Side-chain recognition between a minibinder and PatD

The target is the cyanobacterial heterocyst frequency control protein PatD: MTFTATVDALHAYTQQLAQFQGDLGQADILQQAKELQRFFNQTLWPNINQLELSQNQPQWRSAITEMHRHMRLLAVEVNFIQSARQSRTYQQRLGQISHRLEQLQGFTQVLITLCAQ

The starting design is a helical minibinder of 92 residues: SLELFKNLLKAALEAGKDPGIPPKEAAELFRDQFKLTVDEVKEILKEEGDKKLVRDLAKVMKEFAKEFAKEGLLEMRDILKESAKELEDAVN

Here is the predicted structure of the unmutated complex.
């Protein structure tokens, strides 16, 4: 895995997060979450987990650990939305998923910033 | 449905066993999600009157609380017991 491949994966993941967030409530949330999880597990994680920076490696490890944690929490939130029976509950759970996606976008941006240093 | 709810609890159990999730954070998320579930079930009870479904949901929560306890997930177990009691109180 190369530095360039890692940067490309981070930008692709950023675009997928923005698309997922923009399509919340209009598209199949389970399918969107499955596709995001697949990209994270198969492409992003192998690149970011093996990359070693000459500087800021502790900040890198902290950020990728947080991203991994938030991806697992996202999966839980997506599972719970299936049980919503009323529009109010469904909208509240969409809000939780949207906030989780914002957190993931923030950590992704931290990684991109670290790559520019 | 009751089967969908059981599958949700199984998925939550797997998440609680996940070494990548701090136990306190898993429990906080679980508490938030079950507060929403309990509030929704109570509203449905008012609208539809299906006391048997609500009792069955409470029973399933108590059964799964035992599974969480077996895995050492005691805060998640307590959340389920509290949620089940709230549903039982709503039907009695």
């Amino acid at each position: 895995m190369t530095f360039t491949a890692t940067v490309d994966a981070l930008h692709a993941y950023t675009q997928q997060l923005a698309q997922f967030q923009g399509d919340l409530g209009q598209a199949d949330i389970l399918q969107q979450a499955k596709e995001l999880q697949r990209f994270f597990n198969q492409t992003l994680w192998p690149n970011i987990n093996q990359l070693e920076l000459s500087q800021n490696q502790p900040q890198w490890r902290s950020a990728i650990t947080e991203m991994h944690r938030h991806m697992r929490l996202l999966a839980v939130e997506v599972n719970f939305i299936q049980s919503a029976r009323q529009s109010r509950t469904y909208q509240q759970r969409l809000g939780q998923i949207s906030h989780r996606l914002e957190q993931l976008q923030g950590f992704t941006q931290v990684l991109i910033t670290l790559c520019a240093q | 449905s009751l089967e969908l709810f059981k599958n949700l609890l199984k998925a939550a159990l797997e998440a609680g066993k996940d070494p990548g999730i701090p136990p306190k954070e898993a429990a906080e998320l679980f508490r938030d999600q079950f507060k929403l579930t309990v509030d929704e079930v109570k509203e449905i009870l008012k609208e539809e009157g299906d006391k048997k479904l609500v009792r069955d949901l409470a029973k399933v929560m108590k059964e799964f609380a035992k599974e969480f306890a077996k895995e050492g997930l005691l805060e998640m177990r307590d959340i389920l017991k509290e949620s089940a009691k709230e549903l039982e109180d709503a039907v009695n």

The site on PatD spans two helices and their connecting loop. Its hydrophobic residues L73, V76 and F80 lie between R69 and R72 at one end and the loop of A84, R85 and Q86 at the other, with T89, Q92, R93 and Q96 alongside. The starting binder meets this surface with its first two helices and the loop between them. All structures and outcomes here are computed predictions, untested by experiment. Each round edits the current lead, the best design so far.

Round 1 makes Q33M in the binder's second helix. Q33 rests against target F80 and hydrogen bonds to target R93 and Q96. Predicted binding by the variant falls far behind that of the starting design, which remains the current lead. No reliable complex emerges. Methionine has a similar length but no amide, so the loss of side-chain hydrogen bonds is a likely cause.

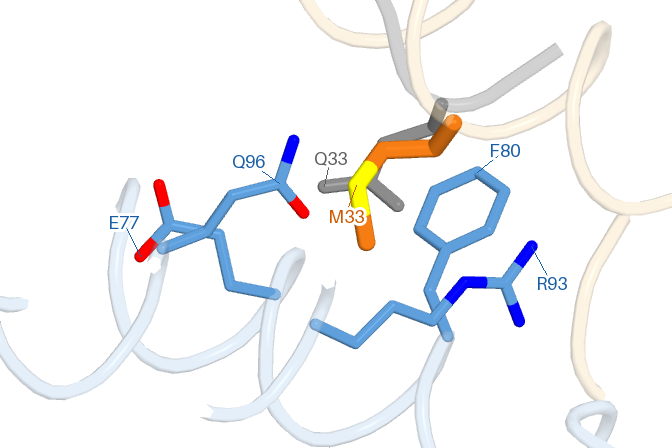
Q33M is shown with the old side chain in gray, the new one in orange, and target E77, F80, R93 and Q96 in blue. Each close-up shows one of several predicted models, with close polar atoms joined by dashes; the text goes by what most predictions agree on, which may be fewer bonds.

Round 2 makes L4I/L8K in the first helix, where L4 grazes target Q82 and S83, and L8 lies against target N79 and F80. The variant is predicted to be a much weaker binder than the current lead and is dropped. Its placement is uncertain. A charged lysine beside an aromatic surface may be costly, though the isoleucine could also contribute.

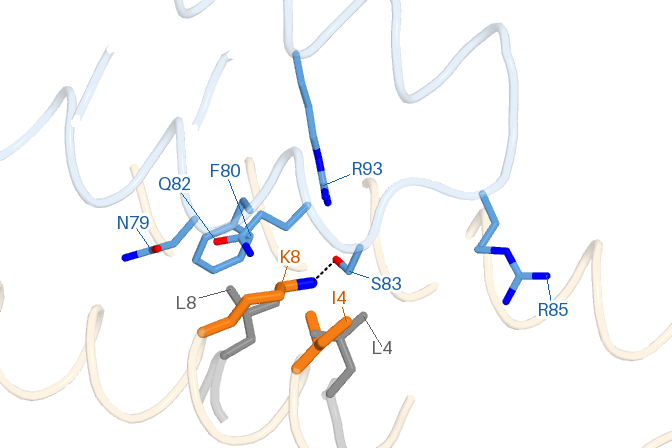
L8K and L4I are shown with target N79, F80, Q82, S83, R85 and R93.

Round 3 makes S1R/E25Y. The terminal S1 only brushes target R85, while E25, in the second helix, forms a salt bridge with target R69. The pair is likely to be very detrimental to binding and is not kept. No dependable binding mode is found. Tyrosine gives up a charge pairing and arginine may bring like charges together, either of which could explain the decline.

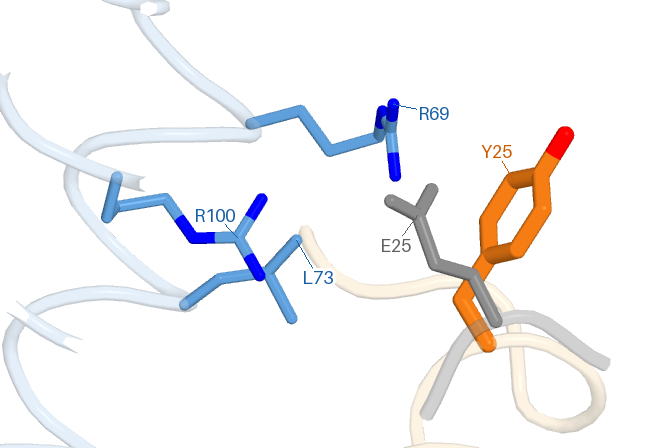
E25Y is shown with target R69, L73 and R100.

Round 4 makes I21F/F34G. The binder's loop residue I21 contacts target R72, and F34, in the second helix, contacts target F80. The prediction places this variant far below the current lead, which stands. The complex is poorly defined. Glycine removes a whole side chain and tends to loosen helices, while phenylalanine may crowd the loop.

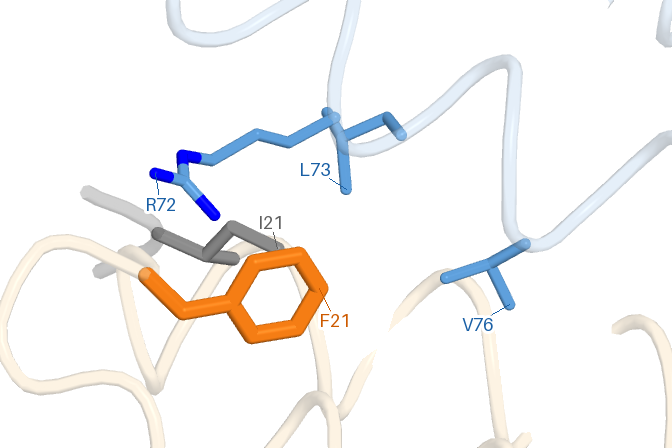
I21F is shown with target R72, L73 and V76.

Round 5 makes L57Y in the third helix, where the leucine has no consistent contact with PatD. Calculations indicate that the edit favors complex formation, and the variant becomes the current lead. Y57 hydrogen bonds to target R85. The longer side chain, tipped with a hydroxyl, probably helps by reaching a polar partner that leucine cannot engage.

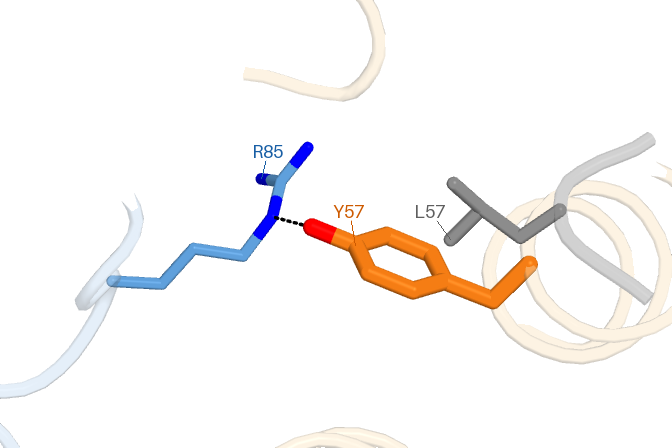
L57Y is shown with target R85.

Round 6 makes L4F/A11L in the first helix. L4 lightly touches target Q82, as A11 does target N79. The predicted effect is unfavorable for binding, and neither edit is retained. F4 now lies against target Q82 and S83, L11 against target N79, and binder F30 against target V76. These added contacts do not explain the decline.

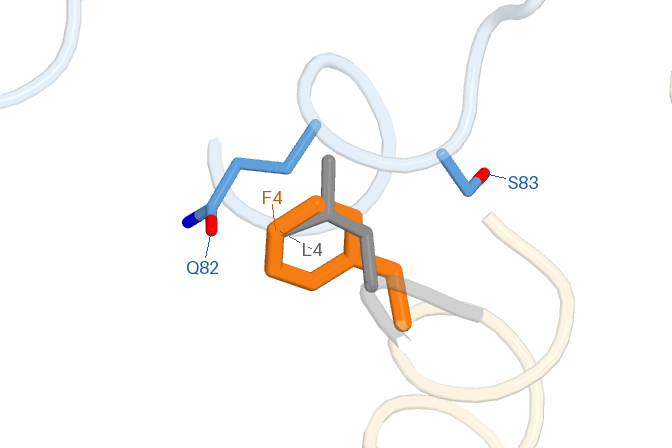
L4F is shown with target Q82 and S83.

Round 7 makes I21L/Q33I. In the current lead, I21 contacts target R72 and L73, and Q33 still bonds to target R93 and Q96. Modelled binding trails that of the current lead by a wide margin, so the pair is discarded. No convincing arrangement results. Isoleucine cannot replace the amide's bonds, which echoes round 1, although the loop edit may share the blame.

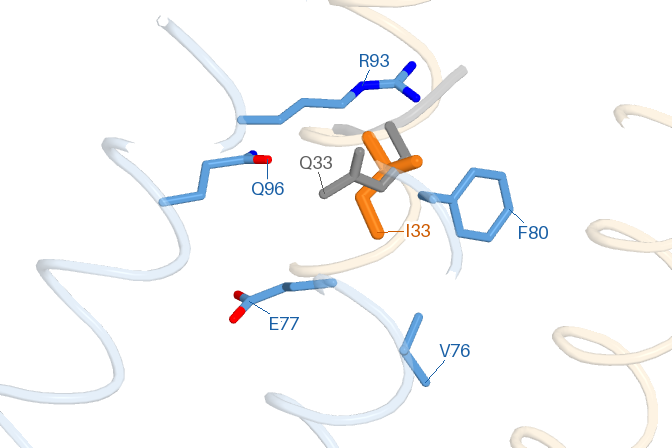
Q33I is shown with target V76, E77, F80, R93 and Q96.

Round 8 makes I21K/E40D. I21 adjoins target R72 and L73. E40, in the second helix, nestles against the target loop, hydrogen bonding to the backbone of R85 and Q86 and to nearby T89. The variant is expected to be a far weaker binder and is set aside. It has no well-defined position on PatD. Aspartate keeps the charge but may be too short to reach the loop, and lysine may be repelled by target R72.

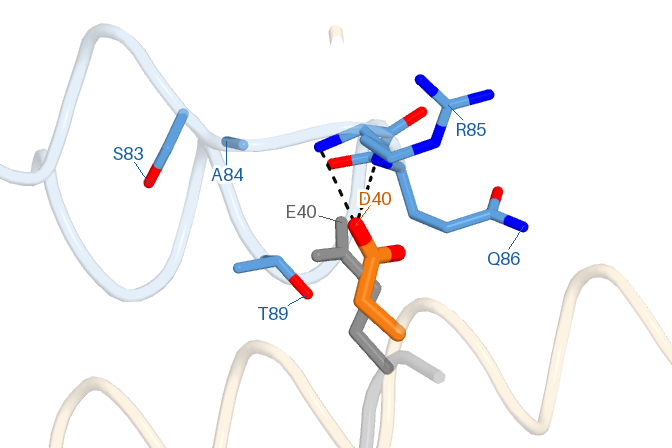
E40D is shown with target S83, A84, R85, Q86 and T89.

Round 9 makes E40L/Y57N, changing two residues that hydrogen bond to target R85. Relative to the current lead, the combination is likely to harm binding severely, and it goes no further. The modelled complex is unreliable. Leucine cannot accept hydrogen bonds through its side chain, and asparagine probably lacks the reach of tyrosine.

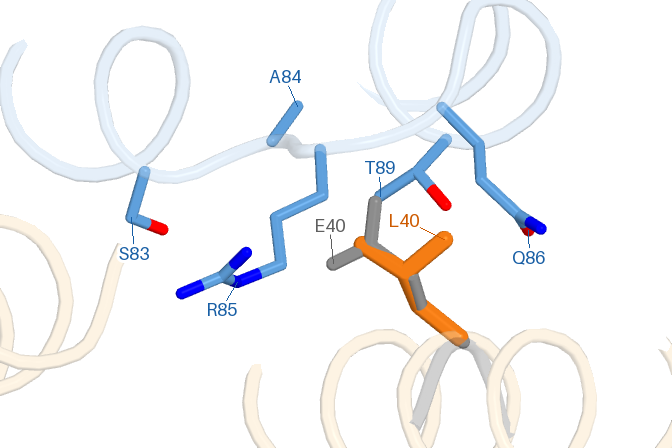
E40L is shown with target S83, A84, R85, Q86 and T89, with the variant superimposed on the earlier design's pose.

Round 10 makes Q33N/Y57F. Q33 bonds to target R93 and Q96, and Y57 to target R85. The computed ranking puts the variant far beneath the current lead, which is unchanged. New contacts cannot be assigned with confidence. Although both edits are conservative, one shortens the amide's reach and the other deletes a hydroxyl, so each may break hydrogen bonds.

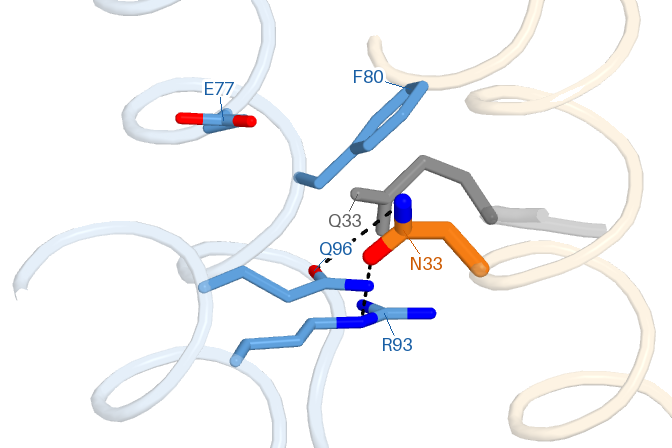
Q33N is shown with target E77, F80, R93 and Q96.

Round 11 makes A11L/E43Y. A11 grazes target N79, and E43, in the second helix, leans on target Q86. Calculations indicate that the pair strongly disfavors complex formation, and it is dropped. There is no trustworthy structure to explain why. A11L has now appeared in two poorer variants, suggesting limited room at that position, but neither isolates its effect.

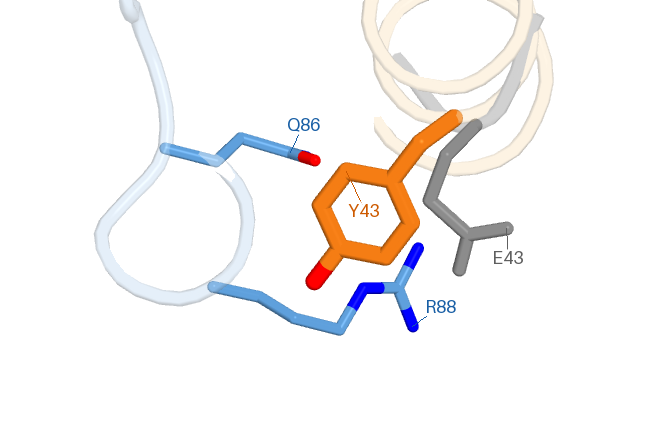
E43Y is shown with target Q86 and R88.

Round 12 makes Q33H alone, at the glutamine that contacts target F80, R93 and Q96. The computed effect on binding is highly unfavorable, and glutamine stays. The variant finds no clear binding mode. Histidine can form hydrogen bonds, so polarity alone seems insufficient; its ring probably cannot put a donor and an acceptor where glutamine does.

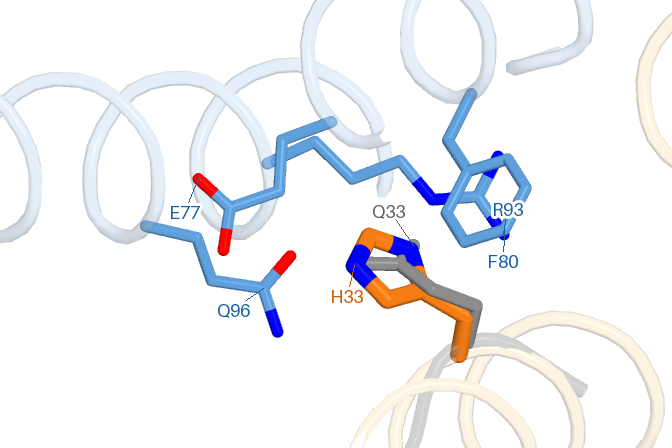
Q33H is shown with target E77, F80, R93 and Q96.

Round 13 makes L8A in the first helix, where the leucine rests on target F80. Predicted binding far surpasses that of the current lead, and the variant takes its place, with L57Y retained. A8 contacts target N79 and F80. Binder L4 also settles against target Q82 and S83, and binder A11 against target N79. The smaller side chain apparently lets the helix approach more closely, improving the fit of its neighbors.

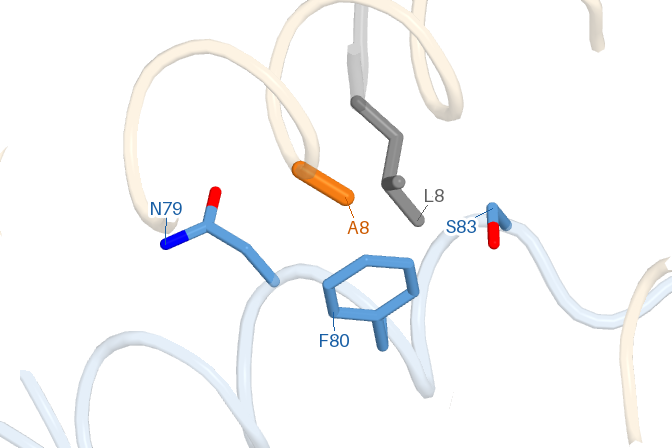
L8A is shown with target N79, F80 and S83.

Round 14 makes E14Q at a first-helix position with no persistent target contact. The variant is predicted to bind about as well as the current lead and is not adopted. Q14 also stays clear of PatD, which probably explains why removing the charge matters little.

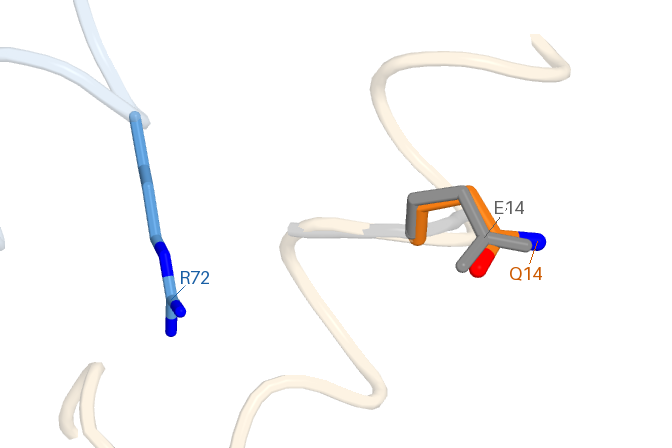
E14Q is shown with target R72.

Round 15 makes E43L, where the glutamate lies against target Q86. The edit is likely to be roughly neutral for binding, and the current lead keeps E43. Leucine makes the same contact, suggesting that it does not depend on a negative charge.

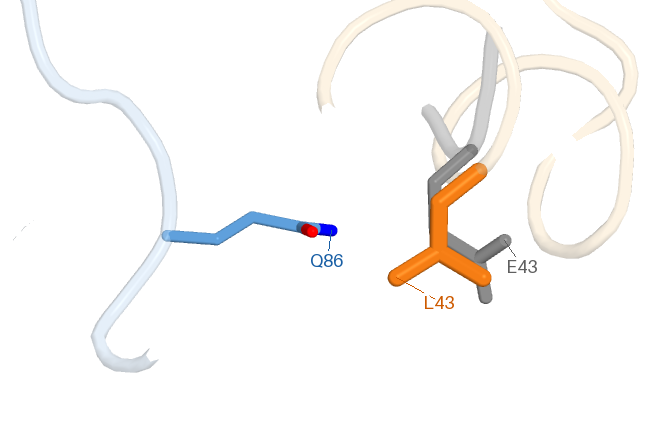
E43L is shown with target Q86.

Round 16 makes A15L/F34M. A15, in the first helix, just reaches target V76, and F34 contacts target F80. The prediction ranks the pair above the current lead, and both edits are carried forward. L15 fits against target R72, L73 and V76, whereas M34 has no lasting target contact. Binder I21 trades its contact with target L73 for one with R69. Fuller coverage of the hydrophobic patch by leucine is a plausible reason, but the two contributions cannot be separated.

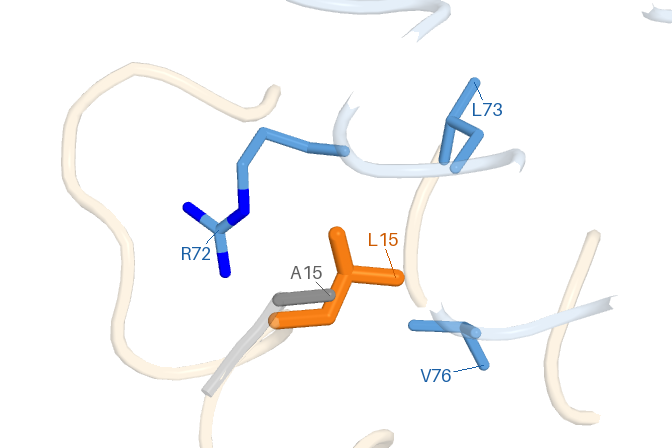
A15L is shown with target R72, L73 and V76.

Round 17 makes Q33W/E40S. Q33 bonds to target R93 and Q96, and E40 to the target's loop backbone and T89. Calculations indicate that complex formation is heavily disfavored, so the current lead stands. W33 covers target V76, E77 and F80 and keeps the backbone hydrogen bond to R93, but loses the other bonds to R93 and Q96. S40 bonds to target Q86 and T89 without holding the loop backbone. Binder I21, E25 and L29 also lose contact with target R72, L73 and V76, respectively. The new hydrophobic contact apparently cannot offset these losses.

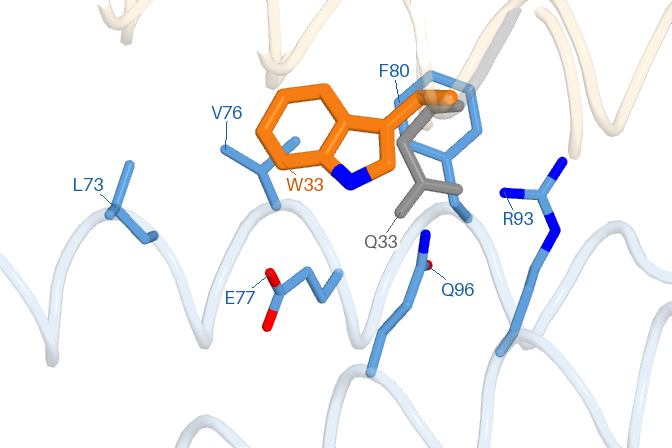
Q33W is shown with target L73, V76, E77, F80, R93 and Q96.

The best design overall carries L8A/A15L/F34M/L57Y. Its interface is modelled with confidence, and it is predicted to bind far better than the start. Its sequence is: SLELFKNALKAALELGKDPGIPPKEAAELFRDQMKLTVDEVKEILKEEGDKKLVRDYAKVMKEFAKEFAKEGLLEMRDILKESAKELEDAVN

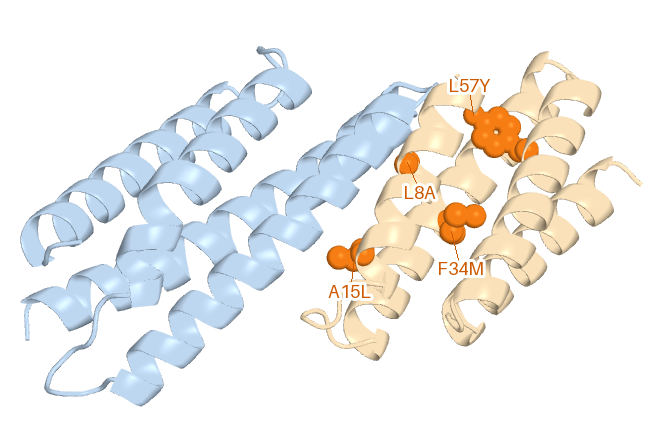
The whole final complex is shown with PatD in pale blue, the binder in pale orange, and the side chains that differ from the start as orange spheres.

The predictions favor a binder with two closely fitted polar anchors. Glutamine at position 33 lies on target F80 while bonding to R93 and Q96; methionine or histidine alone is very costly there. Glutamate at position 40 holds the backbone of the target loop and T89. Every variant replacing it fares much worse, though each carries a second edit. Tyrosine at position 57 adds a bond to target R85, and at the opposite end the binder's acidic D18 and E25 pair with target R72 and R69.

Between these polar contacts, the predictions favor hydrophobic side chains sized to the available space. Alanine suits position 8, opposite target N79 and F80. Leucine at position 15, introduced together with methionine at 34, joins binder L29 over target L73 and V76, while binder F5 and F30 meet target F80. Binder positions 14 and 43 tolerate glutamine and leucine, respectively. The clearest things to avoid are replacing Q33 and putting a large side chain at position 8. Paired edits also argue, less directly, against shortening or neutralizing E40, adding bulk at positions 4 and 11, placing glycine at 34, and bringing positive charge near the target's arginines.